User: The target is a bacterial quercetin dioxygenase-like cupin family protein.

Target sequence: MTEKGNVFAFAETTPVEVLDEVVSRQILTFNDEIMLVRVIARAPGQMGVPHSHPHTQITSVESGVFELTIGGRTERLKAGDSFYVPSGVHHGAVCIEPGVLVDVFTPMREDFVKPA

Starting nanobody: QVQLQESGGGLVQTGGSLRLSCKASGRTFSILVMAWSRQAPGKQREFVASITADDGSTYYSGSVKGRFTVSRDNAKETVYLQMNDLKPEDSAVYYCAALVRRSLGSNSSPYFYWGRGTQVTVSS

Predicted starting complex, target first:
């Protein structure tokens, strides 16, 4: 059975998955073509492991301050700023001040929904 | 490389105060953030407070906001945590942490260094 998100997603009632000491995640909504995720940085620190994935990603900073390294270039971003990760490009994020990133992936991140 | 030494822990009564200190030593390239976290027995480590090295911006978890104050003395590479109005639920091992970037290679991922921790016990 292919999972799909609801047409409307409300942050207050969307489950929050704790991933590690820094990061929590809310999968807001999705279909097989696109996925919207809120990534919550609860503390300063490295956000996961720097990596690449085939999904194209666009991210908006909802709150907080983050340092993004994408393809070897590092920039500091704050609320209202955005970034783009082309398919396959190595990237990582560091939380400087706790806050929230809003990620859009195309195609969807099946790895976020299948292990349950 | 970076070593962090916490001090100031101890036993205190509910409503009391303590001040924790953390001194960074060793070879330090660039400290981005100094932070405090805590871990009570059987619980996950949780963020308490942080202060940025560049402009001194502070951030607090909701459970301590208004009661705890983080501050720094850059000349001594020391960060402090003033803990007021302590409650039994504040009892934990408190860890100092530093988010550090090596000066060689501007692209290197920052690294968290952790202290050994200092025990804070709040009795009724």
């Amino acid at each position: 059975m292919t999972e799909k998100g609801n047409v409307f997603a409300f942050a207050e009632t969307t489950p929050v998955e704790v991933l590690d000491e820094v990061v929590s995640r809310q999968i807001l909504t999705f279909n097989d073509e696109i996925m919207l995720v809120r990534v919550i940085a609860r503390a300063p620190g490295q956000m996961g492991v720097p990596h690449s994935h085939p999904h194209t990603q666009i991210t908006s900073v909802e709150s907080g301050v983050f340092e993004l390294t994408i393809g070897g270039r590092t920039e500091r971003l704050k609320a209202g700023d955005s970034f783009y990760v082309p398919s396959g490009v190595h990237h990582g994020a560091v939380c400087i001040e706790p806050g929230v990133l809003v990620d859009v992936f195309t195609p969807m991140r099946e790895d976020f929904v299948k292990p349950a | 490389q970076v070593q962090l030494q916490e001090s100031g822990g101890g036993l205190v009564q509910t409503g009391g105060s303590l001040r924790l200190s953390c001194k960074a030593s060793g070879r330090t390239f660039s400290i981005l953030v100094m932070a405090w976290s805590r871990q009570a027995p059987g619980k996950q480590r949780e963020f308490v407070a942080s202060i940025t090295a560049d402009d001194g911006s502070t951030y607090y978890s909701g459970s301590v906001k208004g009661r705890f104050t983080v501050s720094r003395d850059n000349a001594k590479e020391t960060v402090y945590l003033q803990m007021n109005d302590l409650k039994p639920e504040d009892s934990a091992v408190y860890y100092c942490a530093a988010l550090v970037r090596r000066s060689l290679g501007s692209n290197s991922s920052p690294y968290f260094y952790w202290g050994r921790g200092t025990q804070v016990t709040v009795s009724s």

Expert: All structures and binding outcomes here are model predictions, not measurements.

User: The first step is Y59V+L99Y in the nanobody. Which way does it shift affinity?

Expert: Downward; predicted affinity drops. In the starting design, our template, CDR2 residue Y59 rests against target P98, and CDR3 residue L99 against target G45. The variant cannot be placed reliably on the target, and neither substitution can be blamed alone.

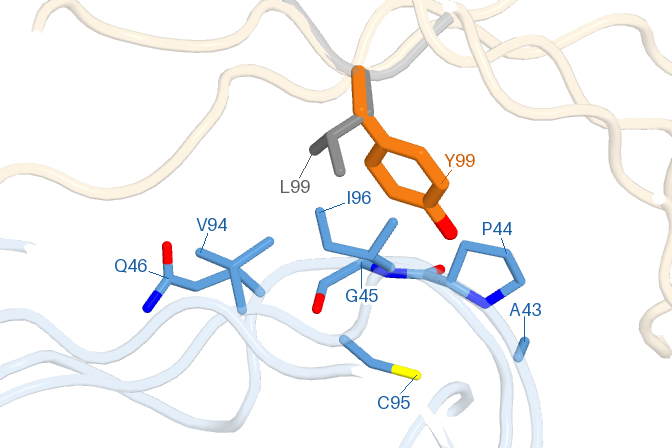
L99Y is overlaid on the template's pose, with the old side chain gray, the new one orange and target residues, including G45, V94 and I96, blue. Dashes in these pictures mark polar contacts in a single prediction; only those that persist from model to model count as bonds in the text.

User: If S109P were built, would it beat the template?

Expert: Probably not; it is predicted to fall short. S109 in CDR3 only grazes target Q46 and P50, and the variant has no dependable pose. Proline may restrict the loop's backbone unfavorably.

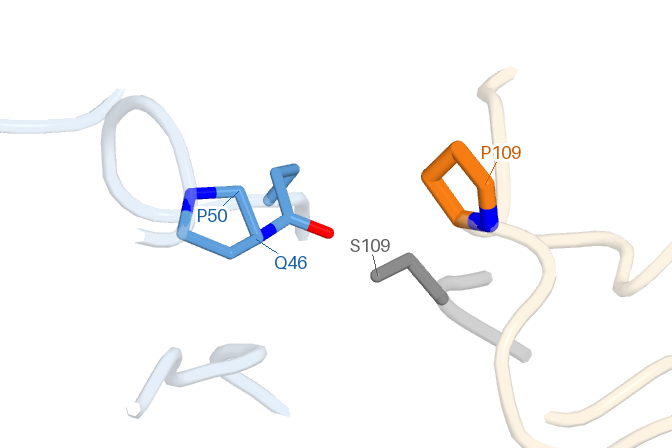
S109P is shown with target Q46 and P50.

User: Does Y59M make this a weaker binder?

Expert: Yes, weaker in the model. The binding geometry becomes uncertain. A flexible methionine may be a poor replacement for a flat ring lying against target P98.

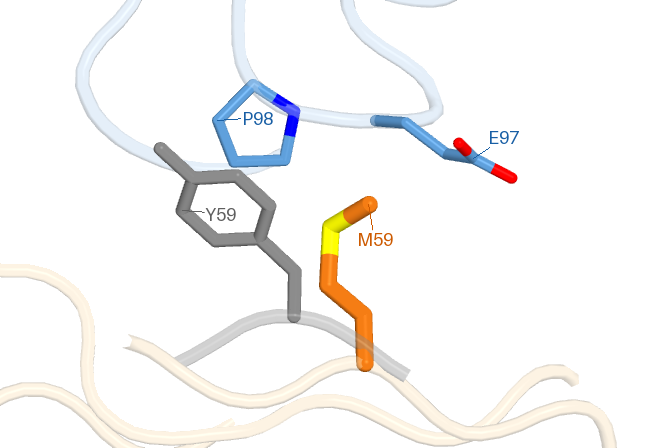
Y59M is shown with target E97 and P98.

User: Would swapping the template for L99G improve our hit?

Expert: No, it is a predicted setback. Glycine removes the side chain that meets target G45, and no convincing pose emerges. Lost packing or a looser CDR3 could be responsible.

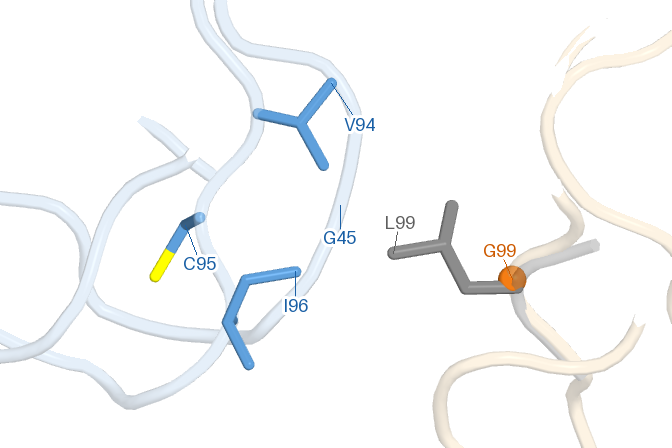
L99G is overlaid on the template's pose near target G45, V94 and I96.

User: For T52V+S109I, which way does binding move?

Expert: Downward: modelled binding deteriorates. In the template, T52 in CDR2 brushes target I96 and E97, while S109 brushes target Q46 and P50. With no reliable placement for the variant, these faint contacts leave the loss unexplained.

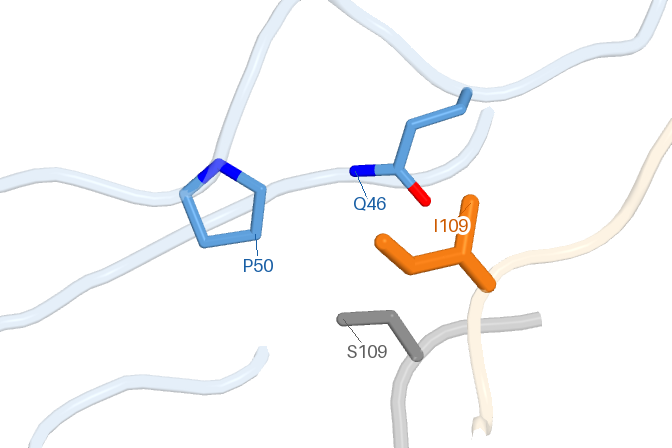
S109I is shown with target Q46 and P50.

User: Is Y59D stronger or weaker than the template?

Expert: Weaker, by prediction, and again without a trustworthy pose. Aspartate, like methionine, cannot stand in for this tyrosine, suggesting that target P98 favors an aromatic partner.

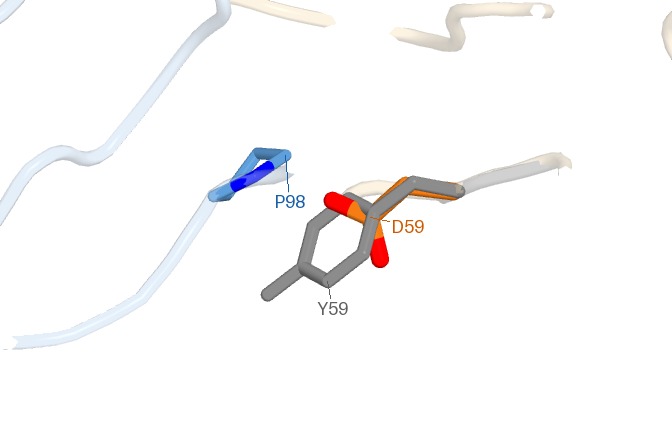
Y59D is overlaid on the template's pose beside target P98.

User: Predict how D54F shifts affinity.

Expert: Upward; predicted affinity rises greatly. D54 in CDR2 forms a salt bridge with target R76, whereas phenylalanine packs against both R76 and I96. Binder T52 and Y59 gain hydrogen bonds to target E97, with T52 also packing there, while binder L99 loses contact with target G45.

An exposed salt bridge often contributes little because water competes for both charges. A ring can cover arginine's flat face and the neighboring isoleucine, which may seat CDR2 better. This variant becomes the template.

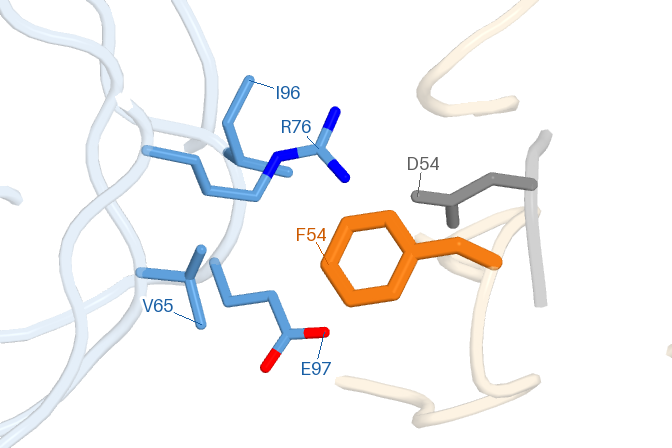
D54F is shown among target V65, R76, I96 and E97.

User: Would S109I, built on this template, beat it?

Expert: Probably not; they are predicted to be even. Serine skims target T69 and isoleucine skims target P50 and V94, so neither makes a substantial contact.

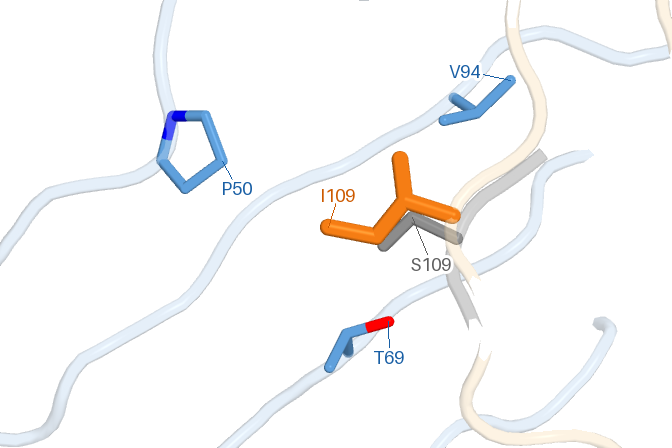
S109I is shown with target P50, T69 and V94.

User: Does Y111E weaken the binder?

Expert: No, computed binding is essentially unchanged. Neither side chain at this CDR3 position engages the target consistently, which probably explains why the new charge is tolerated.

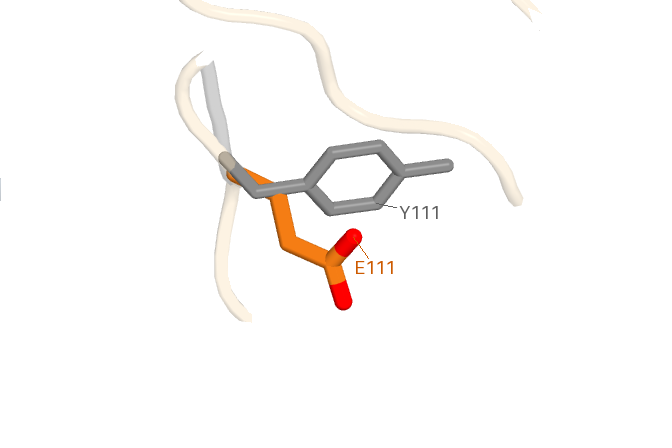
Y111E is shown with no target residue near enough to draw.

User: Would adopting Y59F+F112P improve our hit?

Expert: No, it is a large predicted setback. Binder F59 keeps its contact with target P98 but loses the hydrogen bond and packing with E97. In CDR3, proline gives up the contacts F112 makes with target P44 and G45.

Binder S50 and T52 also lose packing on target P44 and E97 respectively, although binder F47 gains target P98 and binder L99 regains target G45. Either substitution could drive the decline.

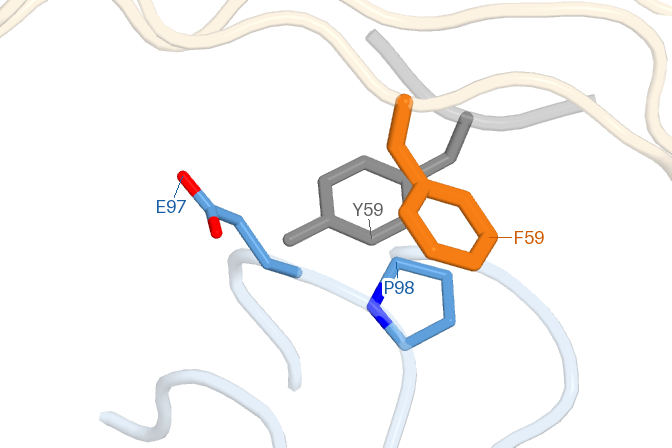
Y59F is shown with target E97 and P98.

User: Does N107D move binding in either direction?

Expert: No directional change is predicted. N107 in CDR3 lightly touches target G72, and aspartate makes only glancing contact with target T69, G72 and T74. The template still carries D54F alone.

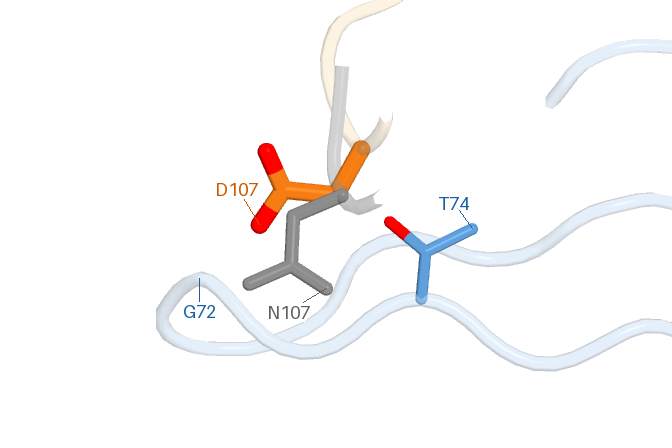
N107D is shown with target G72 and T74.

User: Is S57H+R101H stronger or weaker than the template?

Expert: Much weaker in the model. In CDR2, H57 turns serine's faint contact with target E97 into a hydrogen bond. In CDR3, R101's salt bridge with target E67 becomes a hydrogen bond from the mostly neutral histidine, and its like-charge pairing with target R76 disappears.

Binder T52 loses its hydrogen bond to target E97 and binder S50 its packing on target P44, while binder L99 regains target G45. The lost salt bridge is a plausible cause, but neither substitution is tested alone.

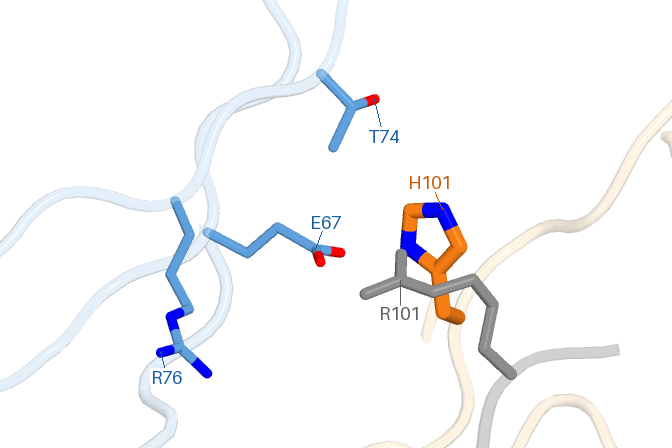
R101H is shown with target E67, T74 and R76.

User: Which way does S57N shift affinity?

Expert: Upward; affinity is expected to rise. Serine and asparagine both just graze target E97, so their contacts do not explain the gain. The template now carries D54F+S57N.

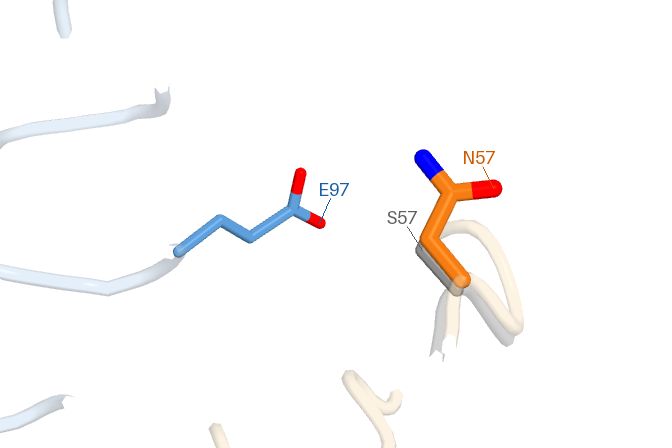
S57N is shown beside target E97.

User: If D55S were built, would it outperform the template?

Expert: Probably not; its predicted binding falls short. D55 in CDR2 sits near the like-charged target E97, and serine replaces that apparent repulsion with a hydrogen bond. This looks favorable, so the contacts cannot account for the loss. Aspartate might help shape the loop.

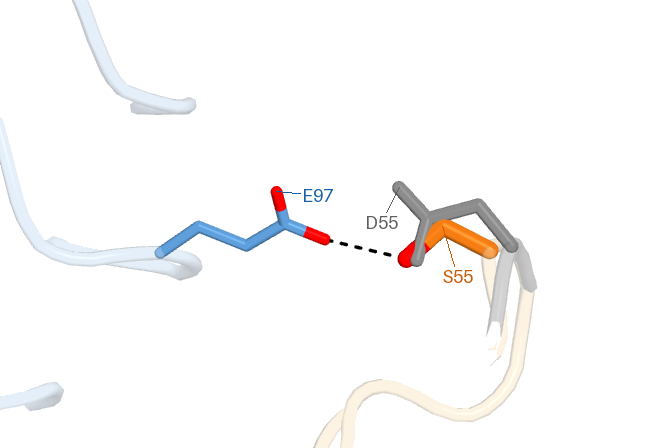
D55S is shown beside target E97.

User: Does T52V+N107D make the binder weaker?

Expert: Yes, far weaker by prediction. Binder T52 packs against target E97 and hydrogen-bonds to it, and in this template N107 has a backbone hydrogen bond with target T74. Neither replacement keeps a stable target contact.

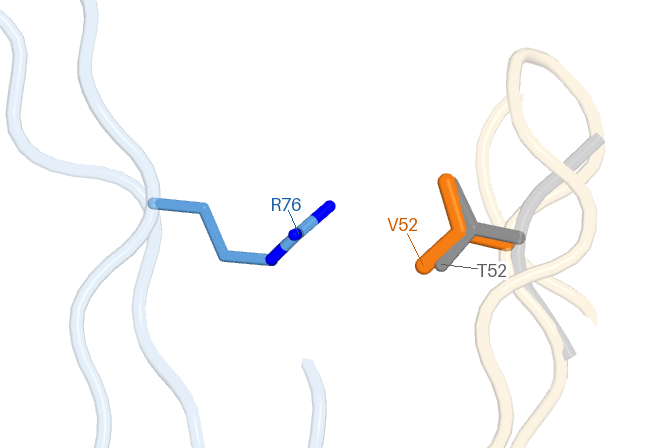
T52V is shown near target R76, with the template overlaid on the variant's pose.

User: Would switching to N107D alone improve the current template?

Expert: No, the model makes it a lateral change. The backbone hydrogen bond with target T74 disappears at no evident cost. That points to T52V, alone or in combination, as the source of the previous step's loss.

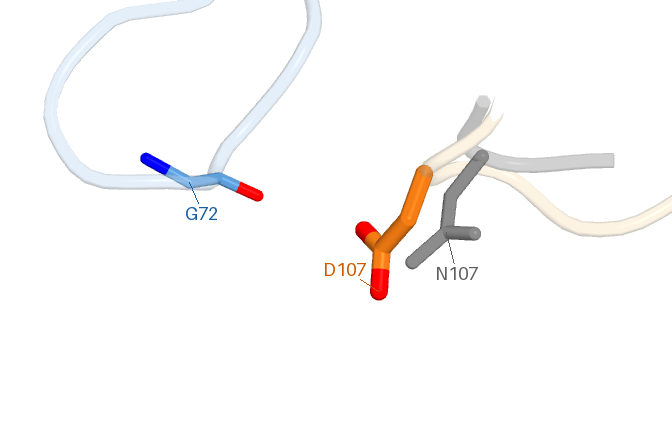
N107D is shown near target G72.

User: For S50I+N107L, what is the direction of any change?

Expert: Downward: predicted binding deteriorates sharply, with no credible pose. In the template, S50 in CDR2 sits against target P44, and N107 has its backbone bond with target T74. Isoleucine may crowd the target proline, but the two substitutions' effects cannot be separated.

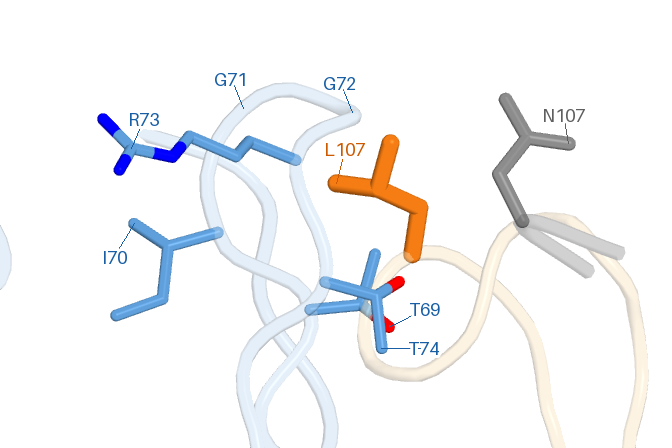
N107L is overlaid on the template's pose beside target T69 through T74.

User: Is T52V+S108A a stronger or weaker binder than the template?

Expert: Weaker, as computed. Binder V52 packs against target I96 and E97 but lacks threonine's hydrogen bond to E97. CDR3 position 108 has no lasting target contact before or after. Every variant containing T52V fares worse, suggesting that the hydroxyl matters, though that substitution always comes with another.

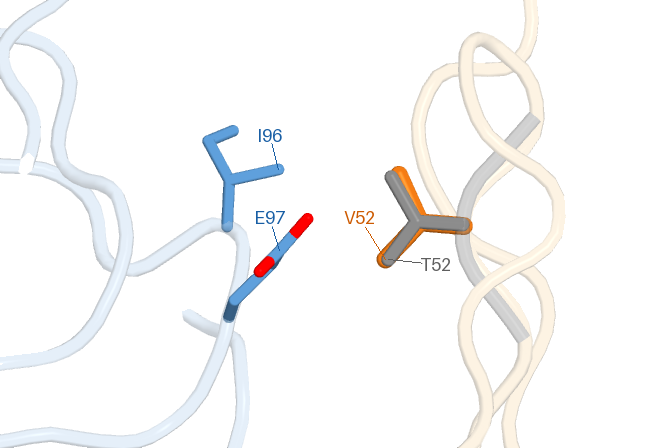
T52V is shown with target I96 and E97.

User: Predict the direction in which S109I+F112M shifts affinity.

Expert: Upward; modelled affinity rises. Binder I109 brushes target Q46 and V94 as well as T69, which serine already grazes. Binder M112 keeps phenylalanine's packing on target P44 but not on G45. Elsewhere, binder R45 gains packing on target E21, binder L99 gains it on target I96, and binder P110 forms a backbone hydrogen bond with target Q46.

CDR3 may be settling into a better fit. S109I alone is neutral on an earlier template, which hints at F112M or the pairing, but F112M is never isolated. Both substitutions join the template.

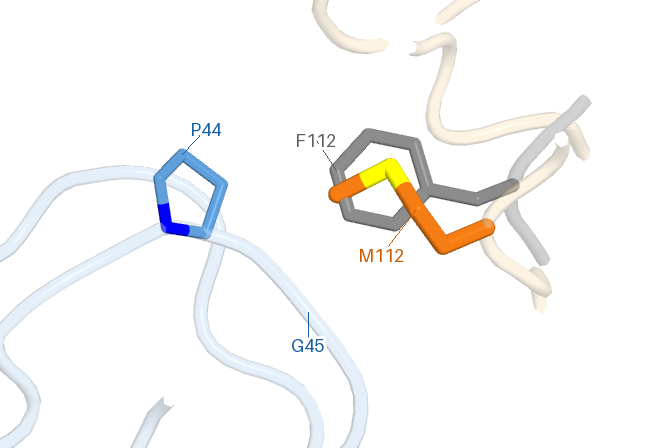
F112M is shown with target P44 and G45.

User: Which design is best overall?

Expert: The one carrying D54F+S57N+S109I+F112M. It is predicted to bind far better than the starting nanobody, with a confidently modelled interface.

Final sequence: QVQLQESGGGLVQTGGSLRLSCKASGRTFSILVMAWSRQAPGKQREFVASITAFDGNTYYSGSVKGRFTVSRDNAKETVYLQMNDLKPEDSAVYYCAALVRRSLGSNSIPYMYWGRGTQVTVSS

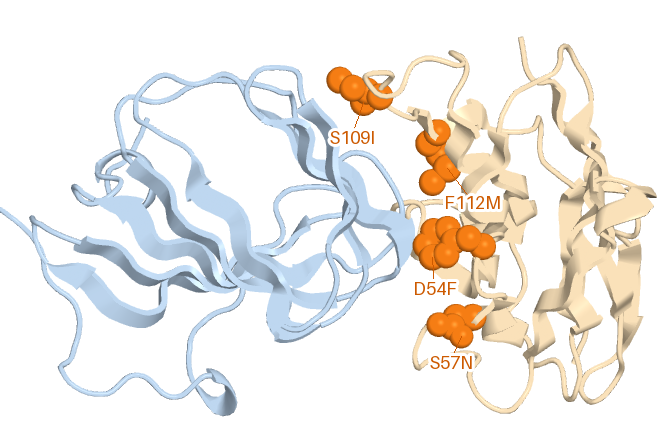
The final complex shows the target in pale blue and the binder in pale orange, with side chains that differ from the start as orange spheres.

User: What does this target want from a binder?

Expert: The predictions favor covering the target's nonpolar residues P44, V94, I96 and P98. The clearest gain comes from an aromatic ring at binder position 54, against target R76 and I96. Binder V33, F47, S50 and M112 surround target P44, while binder L99 and P110 cover target V94, with L99 also reaching target I96.

Around that patch, they favor specific polar partners. Target E97 takes hydrogen bonds from binder T52 and Y59, whose ring also lies on target P98. Binder R101 and framework R45 form salt bridges with target E67 and E21 respectively. Asparagine at binder position 57 and aspartate at 55 are both preferred to serine, for reasons the contacts do not reveal.

The predictions disfavor methionine or aspartate at binder position 59, glycine at 99 and proline at 109. Paired substitutions also warn, less conclusively, against valine at 52, bulk at 50, histidine at 101 and proline at 112. Positions 107 and 111 each tolerate an acidic side chain, with no predicted gain.